The starting design is a 65-residue minibinder that rests two helices and a long tail against a DUF309 domain-containing protein from Cohnella.

Target sequence: MTLTITPYPEALVDYLAEYYGSRDFFECHEIMEHHWKEEKGSRYEECWLVLIRIAVFQYHARRGNGEGAFKLLHKAAREIDPDRMNEIGLNGLMLKAQLDSLKRRWVDPSGVAYEELDIPVRNQDLLKLAQERCFLRGWKWGTPLEELDISIIDRHLLRDRTEVIEERERSAKRKAERQGEEKEEGL

Starting binder: MEMTPEERREYLKRLIRELVARIRAVGGGPEAEALAAELKAAIDEYIDIPSPSDLPFEYFLADYQ

Backbone model:
């Protein structure tokens, strides 16, 4: 008997609704990162991590940061388990094939350009849940990149430069504090 | 004598670009296959090097190690 993850996690439904609805890949990453941290050691931990890497590489690539996108794309392609992706309701073989195709084209660490990546949903109940969530939030499912509002693509840059700078500074401060707390050396 | 992680990362980026150019120039056959194996090994090493100082987006990467 094939294992399946049911009921589907709210985070997975939310991730797919954002991925195909708003196309806000930063938000996709936030949703799944929260879920993944709660799921450490679980059977599907690596599935959540691959979905995070897909969102973050899309985010970086769309904003022209090829180096970050390159690392995340290659890690996602290397580490995806298609059978586990099937268990969470996706089409794992199709997803792996798309990642492998991108990986073969994008071998320059500084030059990954944005291409739309499909995350194929195989299970019809999951698809309906994600589409319904998308519609409840006022989003059109599968909006092409050409039709997206520029403010969604560069959300923090267009909202307020101060907010974007503060968010990056908070992130850098948290990382430095964790590294400082792990070291015994006084400064 | 020892490379820092930053120096190793920059070296691997150059090596990767050089290997790609060499593979393109050779076009196929056993030499291209050997170069492709070197390329795979270089990419595998490069993507595993931690880069905690790369801003603004490196913090996303560091959290997923």
């Amino acid at each position: 008997m094939t294992l399946t993850i049911t009921p589907y996690p709210e985070a997975l439904v939310d991730y797919l609704a954002e991925y195909y609805g708003s196309r806000d890949f930063f938000e996709c990453h936030e949703i799944m990162e929260h879920h993944w941290k709660e799921e450490k050691g679980s059977r599907y931990e690596e599935c959540w991590l691959v979905l995070i890497r897909i969102a973050v590489f899309q985010y970086h690539a769309r904003r022209g940061n090829g180096e970050g996108a390159f690392k995340l794309l290659h890690k996602a392609a290397r580490e995806i388990d298609p059978d586990r992706m099937n268990e969470i309701g996706l089409n794992g073989l199709m997803l792996k094939a798309q990642l492998d195709s991108l990986k073969r084209r994008w071998v320059d660490p500084s030059g990954v350009a944005y291409e739309e990546l499909d995350i194929p949903v195989r299970n019809q109940d999951l698809l309906k849940l994600a589409q319904e969530r998308c519609f409840l939030r006022g989003w059109k499912w599968g909006t092409p990149l050409e039709e997206l509002d520029i403010s969604i693509i560069d959300r923090h840059l267009l909202r307020d430069r101060t907010e974007v700078i503060e968010e990056r500074e908070r992130s850098a401060k948290r990382k430095a504090e964790r590294q400082g707390e792990e070291k015994e050396e006084g400064l | 004598m020892e490379m820092t992680p930053e120096e190793r990362r920059e070296y691997l980026k150059r090596l990767i670009r050089e290997l790609v150019a060499r593979i393109r120039a050779v076009g196929g056959g056993p030499e291209a296959e050997a170069l492709a194996a070197e390329l795979k090994a270089a990419i595998d090493e490069y993507i595993d090097i931690p880069s905690p100082s790369d801003l603004p987006f490196e913090y996303f990467l560091a959290d997923y190690q």

The binder's first helix meets the target's Glu67 and its loop from Val107 to Ser110. The second lies along the target's Phe70, Lys71, His74, Lys75 and Arg78, and the tail reaches a patch formed by target Phe26, His29 and Val56. All structures and outcomes here are model predictions, not experimental results. Each variant mutates the incumbent, the best binder so far.

Does L55Y/F57G/F60P retain, exceed or fall short of the starting design's binding? In the tail, Leu55 has no steady contact, Phe57 grazes target Tyr59 and Arg168, and Phe60 packs on the Phe26 patch.

Result: It exceeds it in the prediction and becomes the incumbent. The pose shifts, with Pro60 only brushing target Glu33 and Arg168 while binder Pro56 occupies the patch. The tail may settle better this way, though no single mutation can be credited.

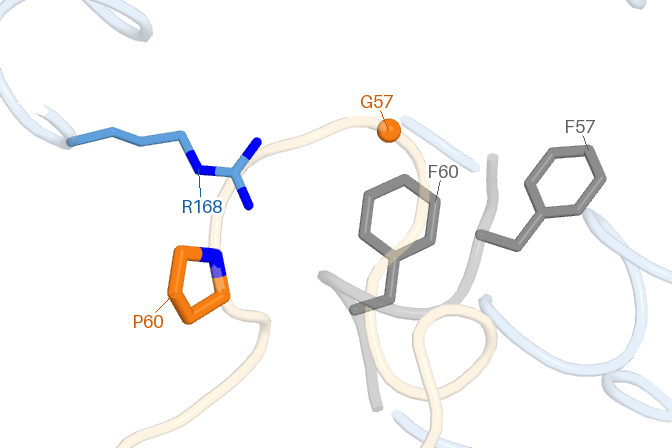
F60P and F57G near target Arg168, with old side chains gray, new ones orange and target residues blue. The close-ups each come from a single predicted structure, whose polar contacts are dashed; the text goes by what most predictions agree on, which may be fewer bonds.

Does I47E/S51Y improve, impair or maintain binding? Ile47, on the second helix, packs on target Phe70, Lys71, His74, Lys75 and Arg78; Ser51 hydrogen-bonds to that lysine at 71.

Result: It likely impairs binding severely, and no convincing pose emerges. Despite the positive charges nearby, Ile47's site probably needs a hydrophobic group against the rings and the side chains' carbon stems.

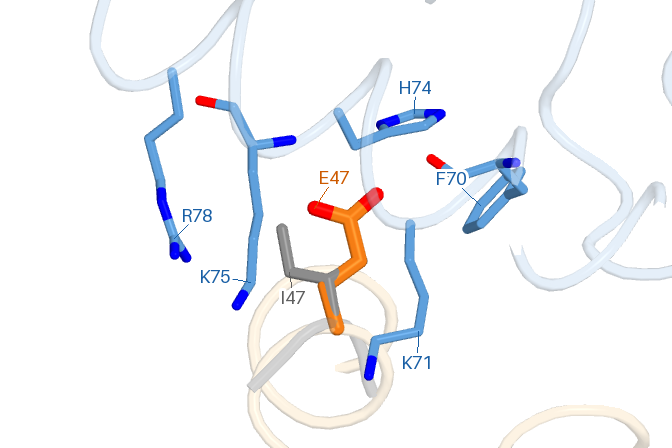
I47E beside target Phe70, Lys71, His74, Lys75 and Arg78.

Would I47E/L61F lose grip on the target? Here the Ile47 mutation is paired with one at tail residue Leu61, which packs on target His29, Ile52 and Val56.

Result: Yes, its predicted grip loosens greatly, again without a reliable pose. The shared glutamate is the natural suspect.

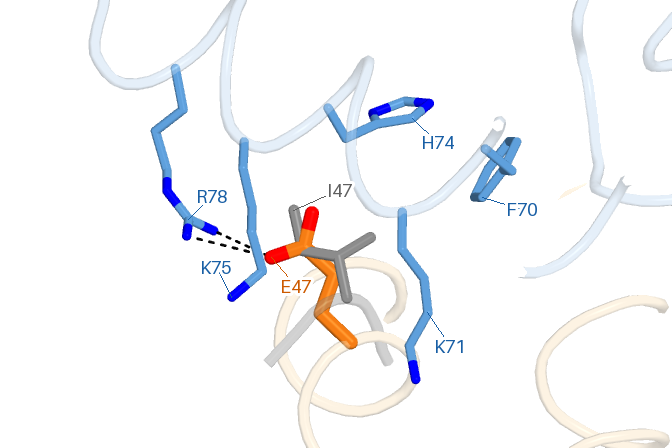
I47E against the target helix from Phe70 to Arg78.

How does V26L/K40D/P60F compare with the incumbent? Helix residues Val26 and Lys40 make no lasting target contact, and Pro60 brushes target Glu33 and Arg168.

Result: Its predicted binding falls short. None of the new side chains finds a steady partner, and the shifted pose loses binder Asp54's salt bridge to target Lys71. Restoring Phe60 does not restore its original packing here.

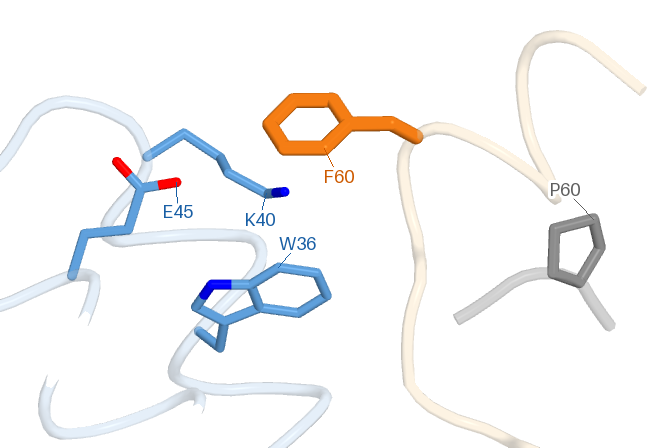
P60F with target Trp36, Lys40 and Glu45.

What does P56A/P60F do to binding? Pro56 packs on target Phe26, His29, Val56 and Tyr59, while Pro60 barely reaches the target.

Result: It likely impairs it. Ala56 loses touch, and Phe60 takes over those same partners as the pose shifts. Filling the patch is apparently not enough; the prolines' rigidity may matter too.

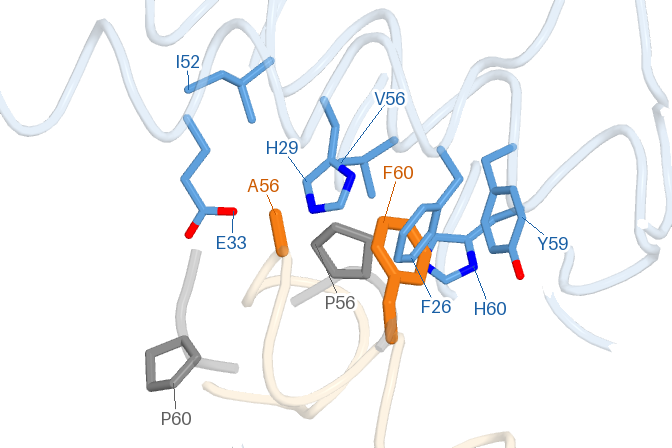
P60F and P56A around target Phe26, His29, Val56 and Tyr59.

Would P56K/Y59F/Y64L loosen the binder's hold? Pro56 sits on the Phe26 patch, binder Tyr59 on target Val164, and Tyr64 on target Trp36.

Result: Yes, the modelled hold loosens. Lys56 makes no steady contact, Phe59 moves to a surface including target His29, Trp36 and Ile52, and Leu64 reaches the patch. As before, new packing does not seem to make up for displacing Pro56.

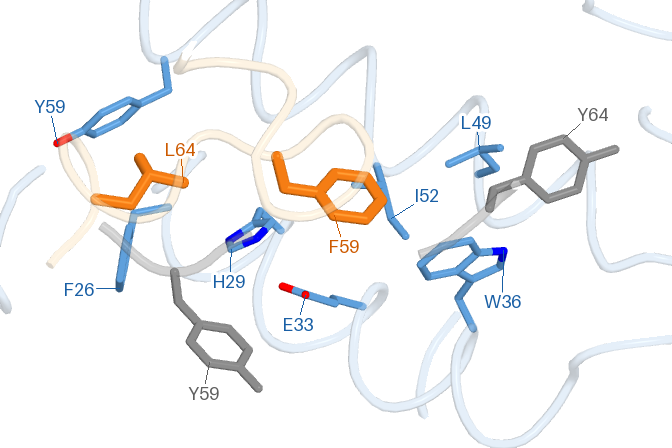
Y59F and Y64L near target Phe26, His29, Trp36 and Ile52.

Can I49Y/L61F match or exceed the incumbent? Ile49, just past the second helix, hydrogen-bonds through its backbone to target Lys71, and Leu61 packs on target His29, Ile52 and Val56.

Result: It is predicted to fall short. Tyr49 keeps the backbone bond, but Phe61 merely skims His29. The rigid ring may fit less well than leucine.

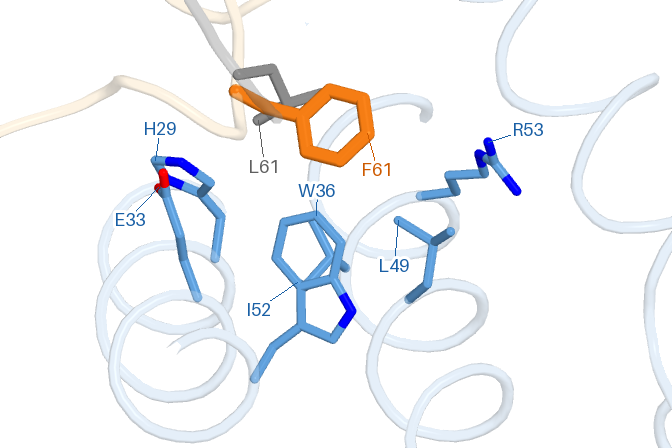
L61F near target His29, Trp36 and Ile52.

Is I47E/D48Q/A62M likely to help or harm binding? Ile47 lies against the target's Phe70 helix, Asp48 forms a salt bridge with target Arg78, and Ala62's backbone hydrogen-bonds to target Glu33.

Result: It likely does great harm, leaving no trustworthy pose. Glu47 has now fared this way with different companions each time, which strongly suggests it is responsible.

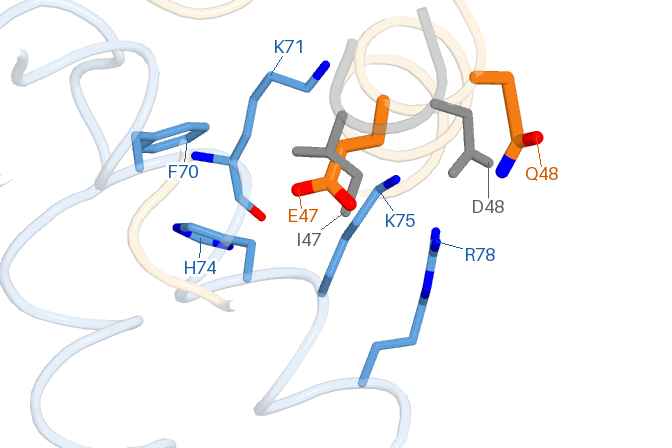
I47E and D48Q facing target Lys71, His74, Lys75 and Arg78.

Would R17W/Y59N cost the binder its grip? Arg17, on the first helix, now only grazes target Asp108, and binder Tyr59 packs on target Val164.

Result: Yes, the computed grip loosens. In a shifted pose, Trp17 still just grazes Asp108, and Asn59 leaves Val164 to brush target His60. A small polar group is plausibly a poor replacement for a ring against valine.

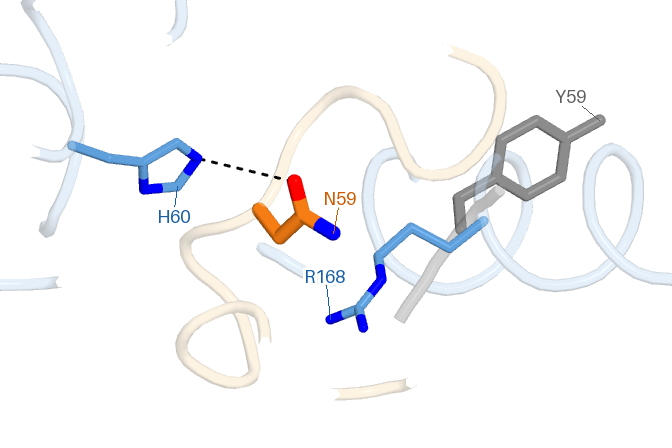
Y59N with target His60 and Arg168.

Where does D44E/Y46F stand against the incumbent? On the second helix, Asp44 forms a salt bridge with target Arg78, and Tyr46 packs on target Phe70 and Pro109.

Result: It exceeds the incumbent's predicted binding and replaces it. Glu44 keeps the bridge, and Phe46 adds packing on target Glu67. As the pose shifts, binder Arg9 also packs on Glu67, while Ile47 leaves Phe70. Glutamate's longer reach or a more hydrophobic ring could explain the gain, but their effects are not separated.

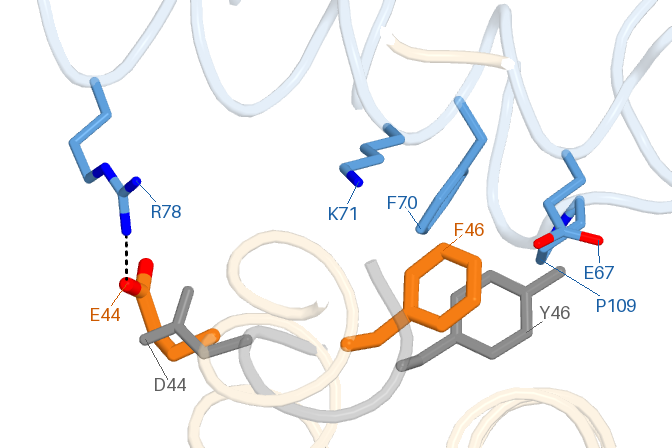
Y46F and D44E among target Glu67, Phe70, Arg78 and Pro109.

Does I49E/Y59R improve, impair or maintain binding? Ile49 offers its backbone to target Lys71, and binder Tyr59 still rests on target Val164.

Result: It likely impairs it. Glu49 preserves the backbone bond, but Arg59 only brushes target Glu163 in a shifted pose. Losing the packing on Val164 may again be costly.

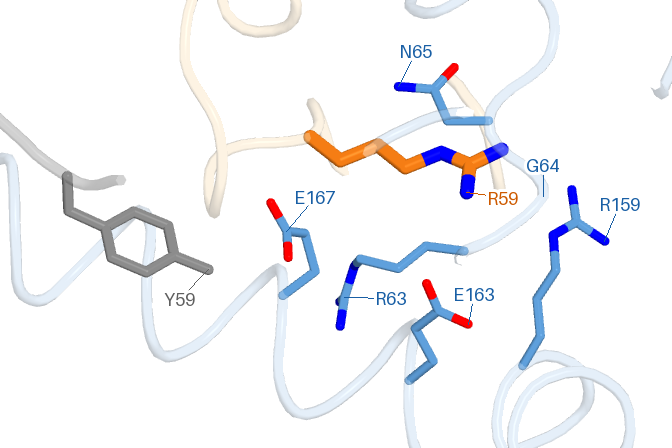
Y59R near target Arg159, Glu163 and Glu167.

If I43M/G57S were made, would it lose grip? Ile43, on the second helix, packs on target Phe70 and His74, while Gly57 barely meets target Asp160.

Result: Yes, the predicted grip loosens sharply. Met43 keeps both partners, Ser57 grazes target Phe26, and binder Arg9 loses its packing on target Glu67 as the pose shifts. These contacts do not explain so large a drop.

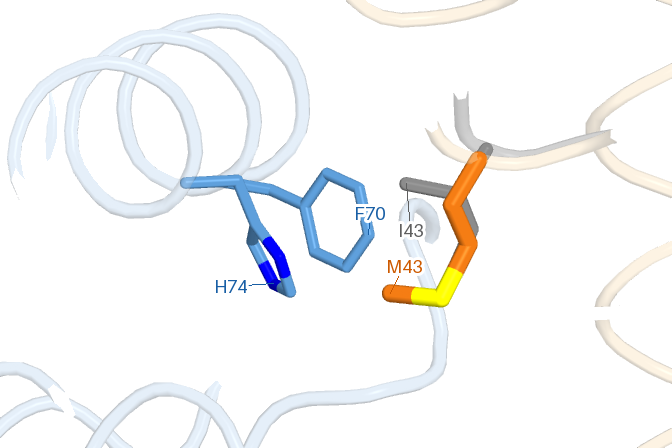
I43M beside target Phe70 and His74.

Does I43K/E44Q/E58G keep pace with the incumbent? Ile43 touches target Phe70 and His74, Glu44 pairs with target Arg78, and Glu58 has no regular partner.

Result: It falls far short in the model. Lys43 keeps only Phe70, Gln44 reduces the salt bridge to a hydrogen bond, and Gly58 stays unengaged. Adding positive charge and removing negative charge probably suits this basic target helix poorly.

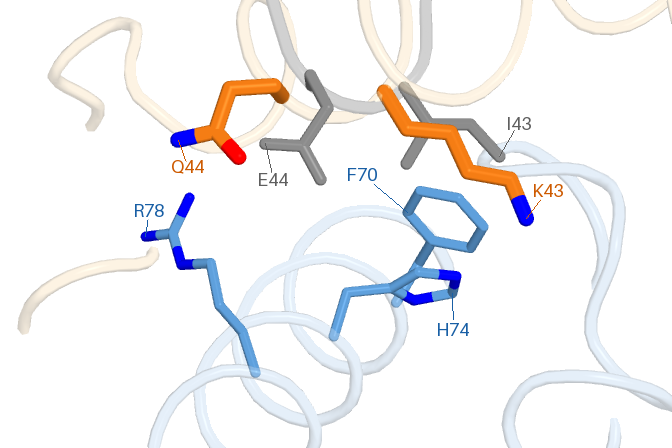
I43K and E44Q with target Phe70, His74 and Arg78.

How does R17A/P50F affect binding? Arg17 lightly touches target Asp108 and Ser110, and Pro50, at the base of the tail, grazes target Lys71.

Result: It likely impairs it badly. Ala17 still skims Asp108, and Phe50 finds no partner. The pose shifts, and binder Ser53 loses its backbone bond to target His60. Pro50 may matter more for steering the tail than for touching the target.

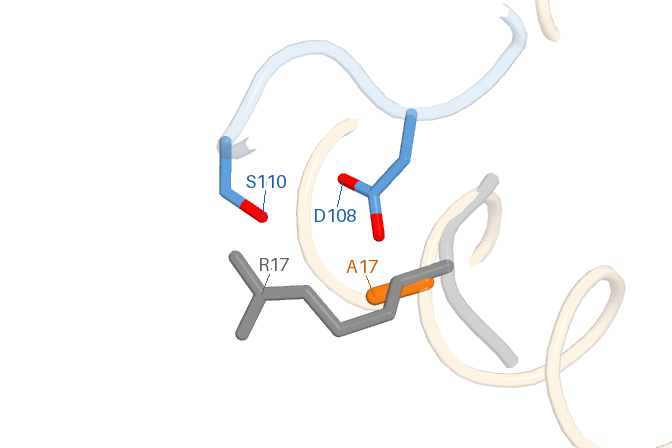
R17A near target Asp108 and Ser110.

Would E44L/Y55K/Y64F hold the target less firmly? Glu44 bridges to target Arg78, Tyr55 brushes target Val56 and His60, and Tyr64 now has no steady contact.

Result: Yes, its expected grip is much looser. The pose shifts, Leu44 barely reaches Arg78, and neither tail substitution engages. The missing charge pair is a plausible contributor.

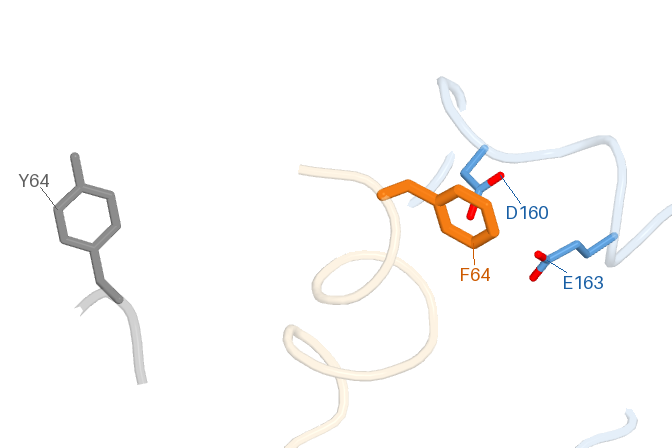
Y64F with target Asp160 and Glu163.

Does E44N/S53E/P60L retain, exceed or fall short of the incumbent's binding? Glu44 pairs with target Arg78, Ser53 hydrogen-bonds to target Asn65 and, through its backbone, His60, and Pro60 is now out of steady contact.

Result: It is predicted to fall far short, in a different pose. Asn44 bonds to Asn65, Glu53 is unpartnered, and Leu60 meets target Val56 and His60. Losing two polar anchors together may unseat the binder.

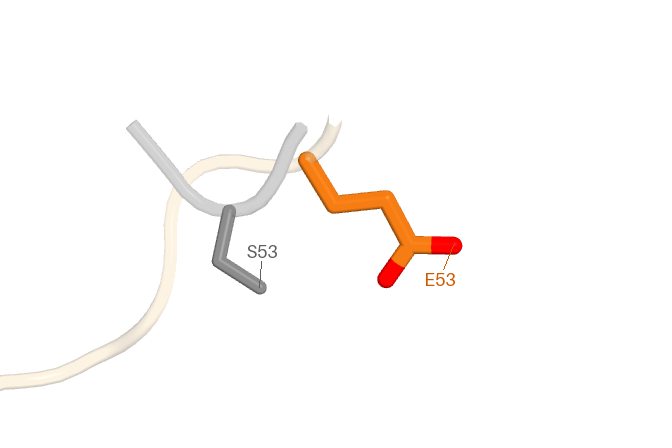
S53E, with no target residue close enough to draw.

Is R9Q/E58D likely to change binding? Arg9, on the first helix, packs on target Glu67 and forms a salt bridge with it; Glu58 has no lasting contact.

Result: It likely maintains it, so the incumbent stays. Gln9 hydrogen-bonds to Glu67, and Asp58 gains a salt bridge to target Arg161 in a shifted pose. One bridge may offset the other, or neither may matter much.

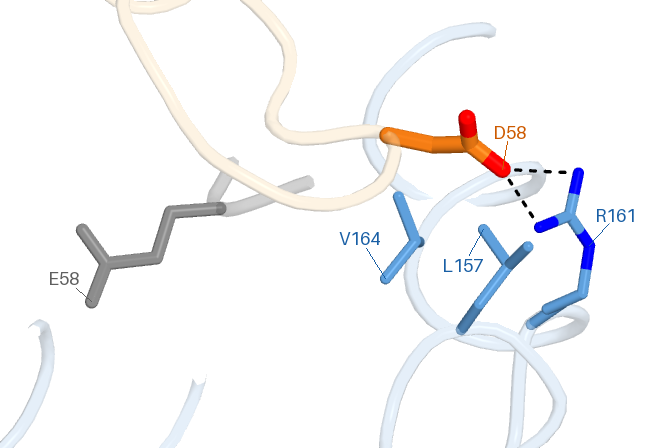
E58D near target Leu157, Arg161 and Val164.

Would K13P/I47V/Y59F lose grip? Lys13 packs on target Pro109 and Glu67, forming a salt bridge with the latter. Ile47 contacts target Lys71, His74, Lys75 and Arg78, and binder Tyr59 rests on target Val164.

Result: Yes, the modelled grip loosens greatly. Pro13 keeps only Pro109, the shorter Val47 keeps only His74 and Lys75, and Phe59 moves to the Phe26 patch. Proline may also distort the first helix, so several causes are possible.

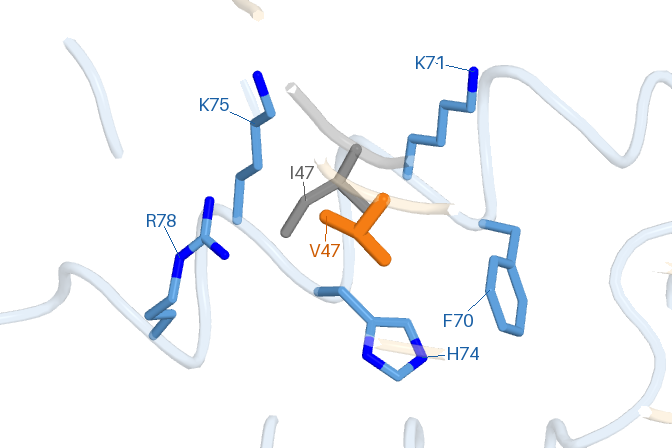
I47V with target Phe70, Lys71, His74, Lys75 and Arg78.

The best design overall carries L55Y/F57G/F60P and D44E/Y46F. It is predicted to bind far better than the start, with a confidently modelled interface.

Final binder: MEMTPEERREYLKRLIRELVARIRAVGGGPEAEALAAELKAAIEEFIDIPSPSDYPGEYPLADYQ

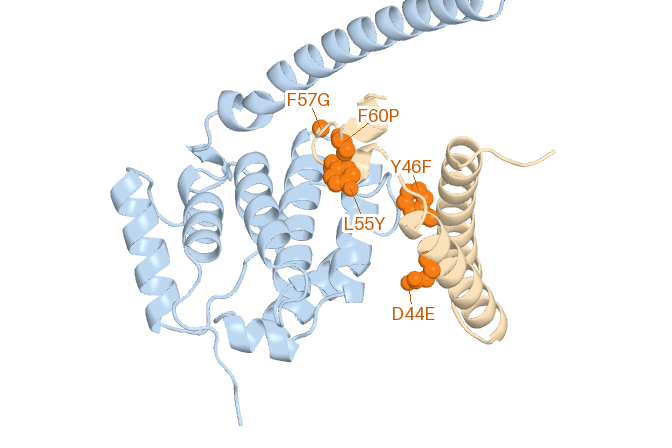
The final complex, with the target pale blue, the binder pale orange and side chains that differ from the start as orange spheres.

The predictions favor a hydrophobic face on the binder's second helix: Ile43 on target Phe70 and His74, Phe46 between target Phe70 and Pro109, and Ile47 along target Lys71 to Arg78. Around it, they favor acids at binder positions 44 and 48 for target Arg78, and at 54 for target Lys71. On the first helix, Lys13 pairs with target Glu67 and Val20 packs on target Val107, while Arg9 appears more replaceable. In the tail, the preferred arrangement has Ser53 bonding to target His60 and Asn65, Pro56 on the Phe26 patch, and binder Tyr59 on target Val164.

Because mutations came in groups, these preferences are inferences. The clearest thing to avoid is glutamate at binder position 47. The predictions also discourage removing the charge at 44, putting lysine at 43 or proline at 13, and trading away the tail's prolines or Tyr59, even when the replacements find new contacts.